# Reshaping a minibinder against a DNA repair methyltransferase

The target was a methylated-DNA--[protein]-cysteine S-methyltransferase from Alphaproteobacteria, and the starting design was a 71-residue, four-helix minibinder. Every structure and binding effect described here was computed, not measured.

Target sequence: MQTGHYTIVETAIGACGLAWMGERITRFRLPEHDRAVTERRLQSRTGADAPSEPSPAIARTISKLQRYFEGERIAFDEAEIALPRVSEFFERVYAEARALPWGETATYGEIARRAGVADGAQAVGQAMGSNPLPIIIPCHRVLAAGAKLGGFSAYGGVVTKQKLLAMEGVHFDGGQPSLPGL

Starting design: MRRILRRARRLGFDELQMRLVRRAYREARRVLRRGGSRSDLMDVIIEIHSSGQWDEDLFEILKAIVEELLS

Here is the predicted structure of the unmutated complex.
């Protein structure tokens, strides 16, 4: 049984969770209603029963995550990650999503085309839903064509794609991104 | 559906997440009854998942709903 590591990351939006194995990040969790739930889910995913002290490399990523949630323009393309076993297509989709800069978006169909599959928009949506590393793999920047982000805010208090995009300066007037998020 | 709800409770889903699970079941079942394909059901759960905070575990539960309805 493989044991990973985890820690709770205190950020401006609340207590996030980070998991890793060796020097590679395996999971990131946005804040939950109850910190104990975040810890339980990370324990289940890693097999660890207590948090670990991060190595210097993991600590640098933690610092970048904290600065990102303070509103700084941060790139995560240099973070070392380890994905669970996924298809080659999902790997390409995650790579294309990681290439999206801070404050820019793409549709599922655009990502699918870049990943080499013309009618792959739904499969991109599935990859985004299965993403173990939100923010680092910026699924919030990948949108369904014509998606209305107003529904995201209807759940109040939770971190949503709309909130994350607003932090990056991307705002929606009638279902389209309208402002650069610098 | 009882197994799906039990699994969600074991994962510690809050009331909002449980409502999303129940909504996904209702909406996917309705689409299936109107002749919807697996693809149509997947669109339902992707949209519902996108309406809240992103959560990998929630999406796994929503996919399990689709598989149950199609079994």
């Amino acid at each position: 049984m493989q044991t990973g590591h985890y820690t709770i990351v205190e950020t401006a939006i609340g207590a996030c969770g980070l998991a890793w194995m060796g020097e590679r990040i395996t999971r990131f969790r946005l804040p939950e209603h109850d910190r104990a739930v975040t810890e339980r889910r990370l324990q289940s995913r890693t097999g660890a029963d207590a948090p670990s002290e991060p190595s210097p490399a993991i600590a640098r990523t933690i610092s970048k995550l904290q600065r990102y949630f303070e509103g700084e323009r941060i790139a995560f393309d240099e973070a070392e990650i380890a994905l669970p076993r996924v298809s080659e297509f999902f790997e390409r989709v995650y790579a294309e999503a990681r290439a999206l800069p801070w404050g820019e978006t793409a549709t599922y169909g655009e990502i699918a085309r870049r990943a080499g599959v013309a009618d792959g928009a739904q499969a991109v949506g599935q990859a985004m839903g299965s993403n173990p590393l939100p923010i680092i793999i910026p699924c919030h920047r990948v949108l369904a064509a014509g998606a209305k982000l107003g529904g995201f805010s209807a759940y109040g208090g939770v971190v949503t794609k709309q909130k994350l995009l607003a932090m990056e300066g991307v705002h929606f007037d009638g279902g389209q991104p309208s402002l650069p998020g610098l | 559906m009882r197994r799906i709800l039990r699994r969600a409770r074991r994962l510690g889903f809050d009331e909002l997440q449980m409502r999303l699970v129940r909504r996904a079941y209702r909406e996917a079942r309705r689409v299936l009854r109107r002749g919807g394909s697996r693809s149509d059901l997947m669109d339902v759960i992707i949209e519902i998942h996108s309406s809240g905070q992103w959560d990998e575990d929630l999406f796994e539960i929503l996919k399990a709903i689709v598989e149950e309805l199609l079994s």

The binder's third helix lay against target Tyr108 and the Gln122–Gly129 stretch. In the following loop, binder Gln53 hydrogen-bonded to the target backbone, while Trp54 rested on target Pro134 and Cys139. Binder Asp55, Glu56 and Asp57 then formed salt bridges with a basic patch of target Arg27, Arg29, Arg41 and Arg45.

## 1. S50L, Q53M, W54D

These mutations replaced the binder's lightly engaged Ser50, hydrogen-bonding Gln53 and packed Trp54. The target was predicted to find the variant an essentially unchanged partner, so the starting design remained the current lead. Met53 reached target Tyr155 and Asp54 still met target Cys139; gains and losses may have cancelled.

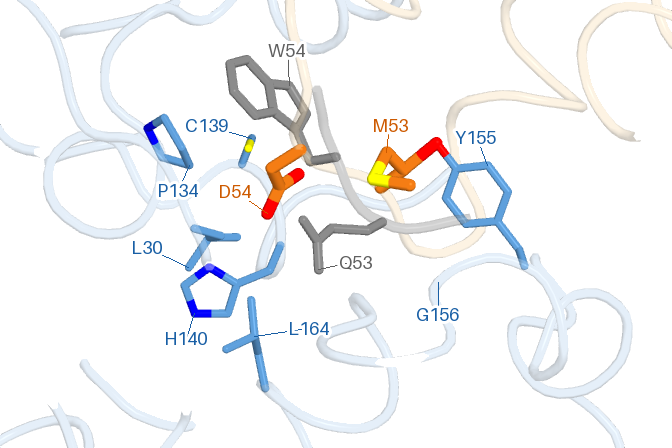
W54D and Q53M near target Pro134, Cys139 and Tyr155, with old side chains gray, new ones orange and target residues blue. These views use one predicted model apiece and draw its polar contacts as dashes; only those that persist from model to model count as bonds in the text.

## 2. L11F, R23P, D43P, I46K

Binder Leu11 had bonded through its backbone to target Arg41, and Arg23 had no steady partner. Binder Asp43 engaged target Gln122, and Ile46 covered target Tyr108 and Gly125. The model suggested that these mutations severely hindered recognition, with no reliable pose. A proline within helix 3 and a charge at a packing position were plausible culprits.

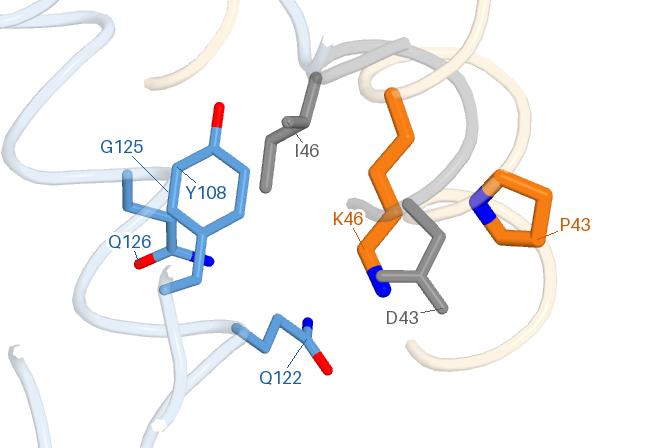
I46K and D43P near target Tyr108, Gln122 and Gly125.

## 3. G52F, Q53P, L62K

Gly52 had grazed target Thr160, Gln53 bonded to target Pro31 and Val159, and Leu62 made no steady contact. With these swaps, predicted binding ended up weaker. Pro53 lost hold of the target, which may have contributed, though no mutation was isolated.

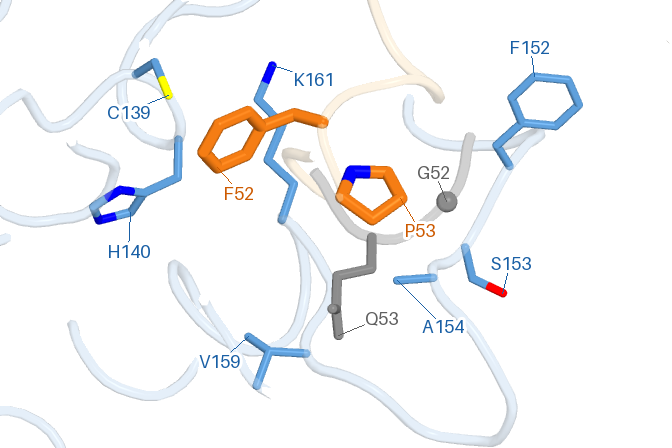
Q53P and G52F near target Phe152, Val159 and Lys161.

## 4. S51Q

Ser51 had only brushed target Gly151 and Phe152. S51Q left the design a stronger predicted binder, and it became the current lead. Gln51 packed against target Phe152, and its longer amide side chain probably helped by reaching that loop's backbone.

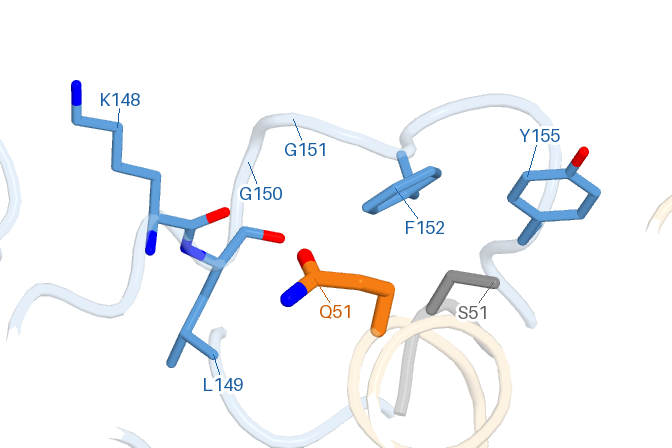
S51Q beside the target's Lys148–Phe152 loop.

## 5. L11F, G12Y, R23P, D55Q

Leu11 and Gly12 had sat by target Arg41, and Arg23 now lay on target Phe152. Asp55 paired with target Arg29 and Arg41, close to the target's Glu32. The variant won on predicted affinity, and all four mutations were carried forward.

In a shifted pose, Phe11 packed on target Arg41, Tyr12 on target Glu32 and Val37, and Pro23 on target Tyr155. Gln55 bonded to the backbone of target Leu30, while binder Arg19 gained target His33 and Gly156. Added aromatic packing and relief of charge repulsion could both have helped.

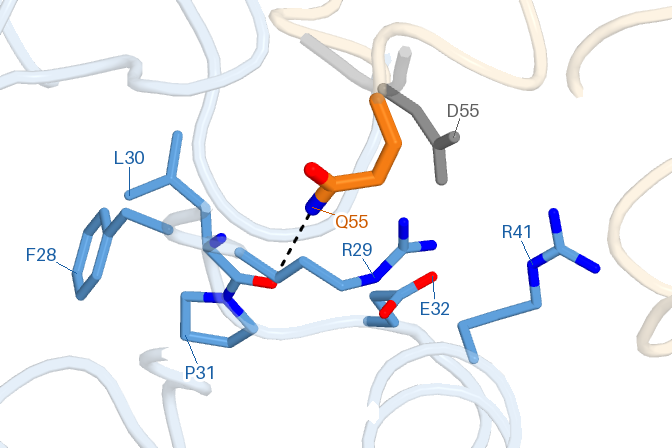
D55Q among target Arg29, Leu30, Glu32 and Arg41.

## 6. Q53P

Gln53 now rested on target Leu30, Thr160 and Leu164. With proline engineered in, the target was predicted to find the binder a far looser partner. Pro53 still packed nearby, but binder Arg19 lost its new bonds. Proline's restricted backbone may have suited this particular loop arrangement poorly.

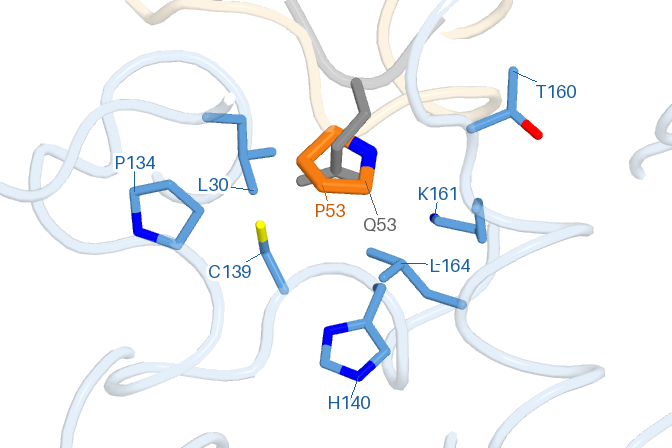
Q53P near target Leu30, Pro134, Lys161 and Leu164.

## 7. Q51D, W54L, Q55K, E56K

Gln51 had bonded to the target's Lys148–Phe152 backbone, and Trp54 lay on target His33 and Tyr155. Binder Gln55 and Glu56 faced the arginine patch. Modelling suggested that the set greatly hindered recognition, and no convincing pose emerged. Two lysines facing arginines were a likely liability, alongside the changes to binder Gln51 and Trp54.

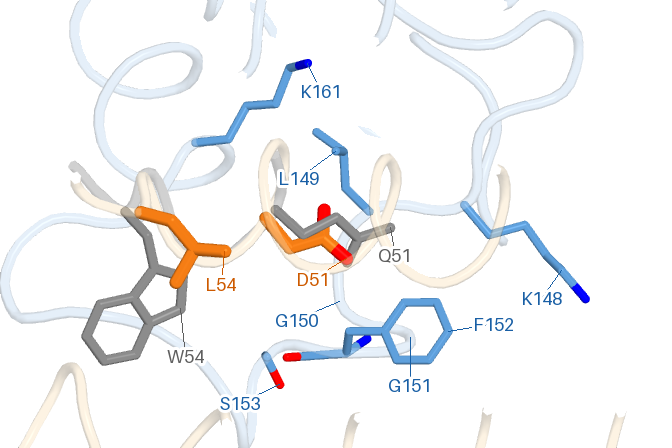
Q51D and W54L laid onto the earlier pose, near target Leu149, Phe152 and Lys161.

## 8. F11L

Phe11 had packed against target Arg41. With leucine swapped back, predicted binding ended up weaker. Leu11 only grazed that arginine, and binder Arg19 lost its bonds. The flat ring probably offered arginine a better packing surface.

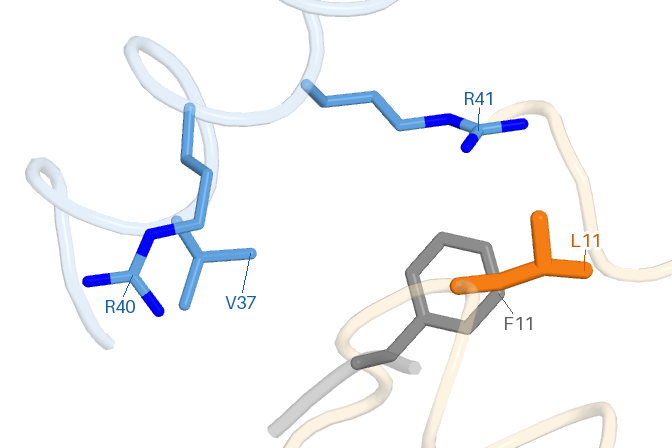
F11L near target Val37, Arg40 and Arg41.

## 9. R19L, H49N, W54Q, D57E

Binder Arg19 and Trp54 had both engaged target His33 and Gly156. His49 touched target Gly129, and Asp57 paired with target Arg29 and Arg41. The mutations left a much weaker predicted binder with no dependable pose. Disturbing so many contacts together obscured which mattered most.

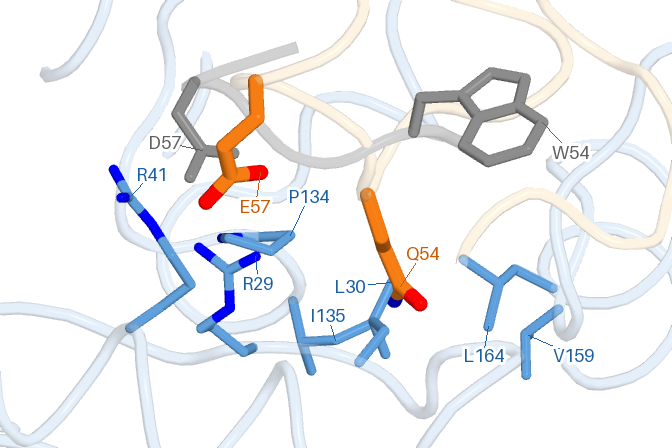
W54Q and D57E laid onto the earlier pose, near target Arg29, Arg41 and Pro134.

## 10. L16F, Q53P, K63Q

Binder Leu16 and Lys63 had lacked steady partners, whereas Gln53 packed on target Leu30, Thr160 and Leu164. The variant lost heavily on predicted affinity. The pose shifted, and Phe16 met target His33 as binder Arg19 let go of it. Given variant 6, the proline alone could have explained the loss.

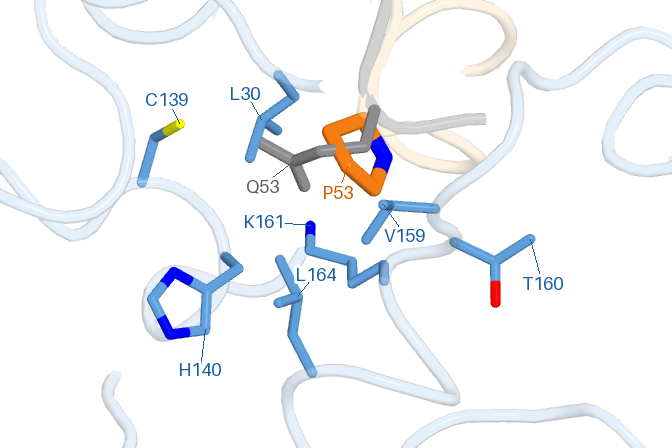
Q53P near target Leu30, Val159, Thr160 and Leu164.

## 11. Q55D

Gln55 had touched target Arg29 and Glu32 and bonded to the backbone of target Leu30. Restoring aspartate made the binder a looser partner in the prediction. Salt bridges to target Arg29 and Arg41 returned, but so did the like charge beside Glu32; the pose shifted and binder Arg19 lost its bonds. In this setting, the salt bridges apparently did not repay those costs.

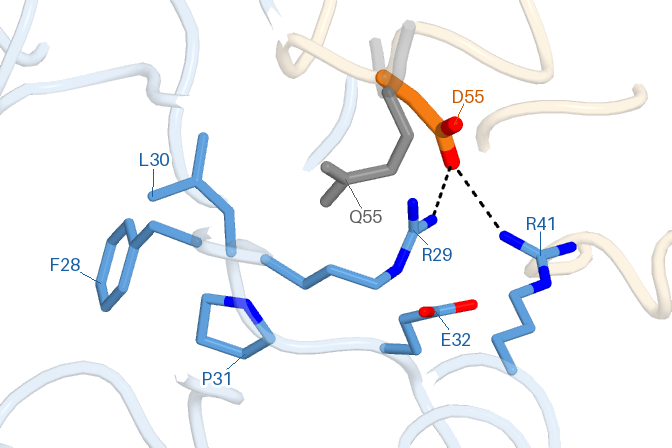
Q55D among target Arg29, Leu30, Glu32 and Arg41.

## 12. R10I, E15I, F59M

Binder Arg10 had no steady contact, Glu15 touched target His33, and Phe59 covered target Gln126 and Gly129. The model suggested that these mutations sharply hindered recognition. Ile10 merely grazed target Arg41, Ile15 disengaged, and Met59 kept only target Gly129. Losing the ring against that helix was one plausible cause.

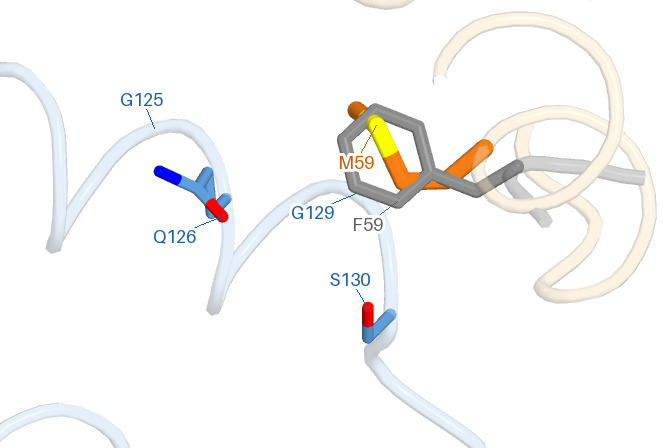
F59M near target Gln126, Gly129 and Ser130.

## 13. S39P, I46E, E56N

Ser39 had bonded to target Gln122, Ile46 packed on target Tyr108 and Gly125, and Glu56 paired with target Arg27 and Arg45. After these swaps, predicted binding ended up far weaker, without a trustworthy pose. As in variant 2, a charge replaced binder Ile46, though removing the acid of Glu56 could have mattered as much.

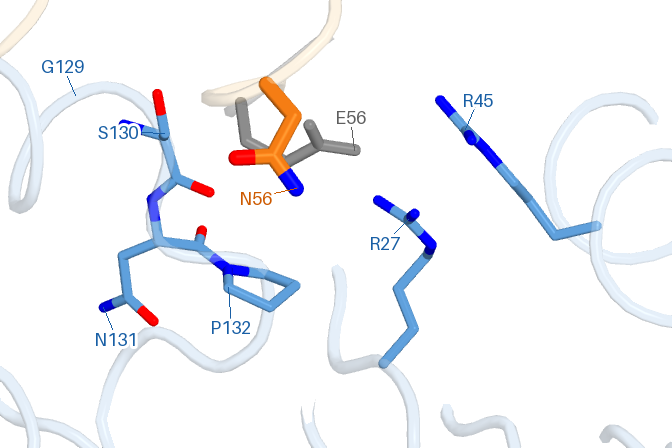
E56N laid onto the earlier pose, near target Arg27, Arg45 and Pro132.

## 14. W54P, Q55D, I61V

Trp54 had lain on target His33 and Tyr155–Gly157, Gln55 bonded to target Leu30, and Ile61 made no steady contact. The mutations left a stronger predicted binder, which became the current lead.

The pose shifted, seating Pro54 among target Leu30, Pro134, Cys139, Lys161 and Leu164, while Asp55 paired with target Arg29 and Arg41. Because Q55D alone had hurt, the gain seemed to need its companions, most plausibly the compact proline in that largely nonpolar pocket. Binder Arg19 lost its bonds here too, so they were evidently dispensable.

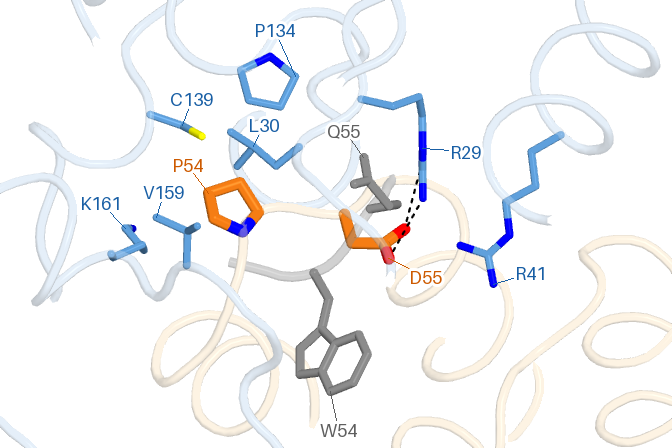
W54P and Q55D near target Arg29, Leu30, Arg41, Pro134 and Cys139.

## 15. G52Q

Gly52 had shared a backbone hydrogen bond with target Lys161. The variant roughly tied the current lead on predicted affinity and was not kept. Gln52 preserved that bond, packed on target Tyr155 and bonded to the backbones of target Phe152 and Gly156. The contacts did not explain why this brought no gain.

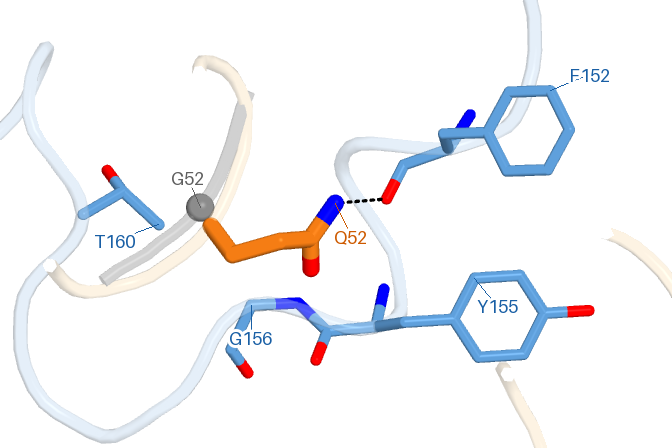
G52Q near target Phe152, Tyr155 and Gly156.

## 16. Q17D, G52S, Q53P

Gln17 had bonded to target Arg41, Gly52 to target Lys161, and Gln53 to the target backbone at Pro31, Gly156, Val158 and Val159. The target was predicted to find this variant much the same partner, and the current lead stayed. Asp17 gained a salt bridge to target Arg41, Ser52 made only glancing contact, and Pro53 packed on target Val159. The salt bridge may have offset lost bonds, or the loop may have tolerated proline better beside binder Pro54.

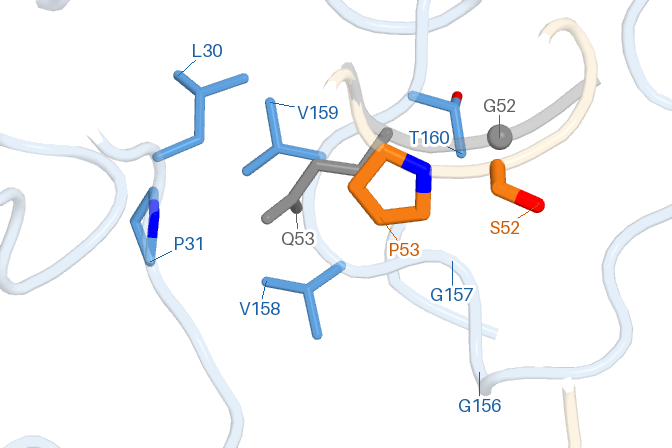
Q53P and G52S near target Pro31, Val159 and Thr160.

## 17. E27K

Binder Glu27 had leaned on target Leu149. Modelling suggested that reversing its charge hardly affected recognition, and the mutation was not kept. Lys27 found no steady partner, so the original contact was probably peripheral.

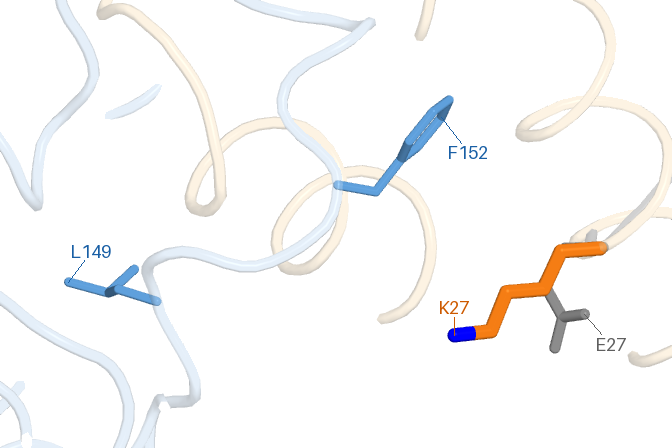
E27K near target Leu149 and Phe152.

## 18. Y12R, Q53T, D55E

Tyr12 had packed on target Arg40, Gln53 made several bonds to the target backbone, and Asp55 bridged target Arg29 and Arg41. With these swaps, predicted binding ended up much weaker. Arg12 put a like charge beside target Arg40, Thr53 bonded only to target Val159, and Glu55 paired only with target Arg29. Any of these could have contributed.

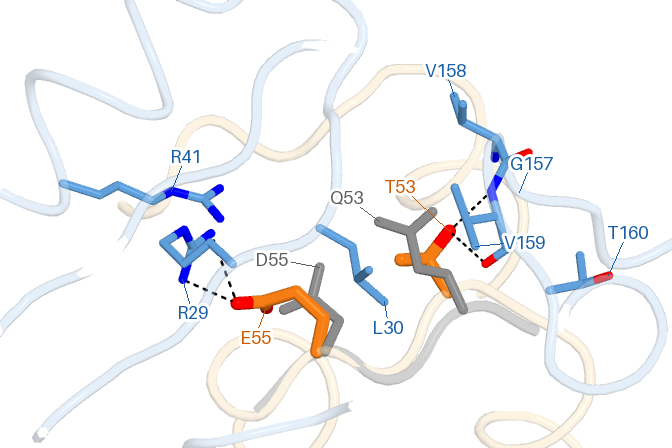
Q53T and D55E near target Arg29, Arg41 and Val159.

## What this target wants from a binder

The best design was variant 14, predicted to bind far better than the start and with a confidently modelled interface. It carried L11F, G12Y, R23P, S51Q, W54P and I61V, with position 55 back at aspartate.

Final design: MRRILRRARRFYFDELQMRLVRPAYREARRVLRRGGSRSDLMDVIIEIHSQGQPDEDLFEVLKAIVEELLS

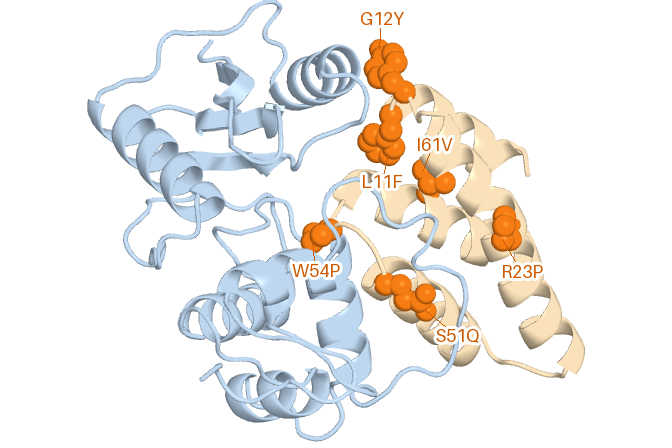
The final complex, with the target pale blue, the binder pale orange and side chains that differ from the start as orange spheres.

The predictions favored glutamine at binder position 51, reaching the target's Phe152 loop, and phenylalanine at 11, beside target Arg41. Single mutations supported both. With less direct evidence, they favored a compact proline at 54 near target Cys139, acids at 55–57 facing the arginine patch, and nonpolar Ile46 and Phe59 against the target helix around Gln126.

The binder loop's preferences depended on context. Glutamine beat aspartate at 55 beside Trp54, yet the best design paired Asp55 with Pro54. Gln53 was the safer choice at its position, since proline there was harmful alone and tolerated in only one combination.

The predictions disfavored combinations that put positive charge near the target's arginines, any charge at binder position 46, or proline in helix 3. Extra contacts, as at binder position 52, did not by themselves improve predicted binding.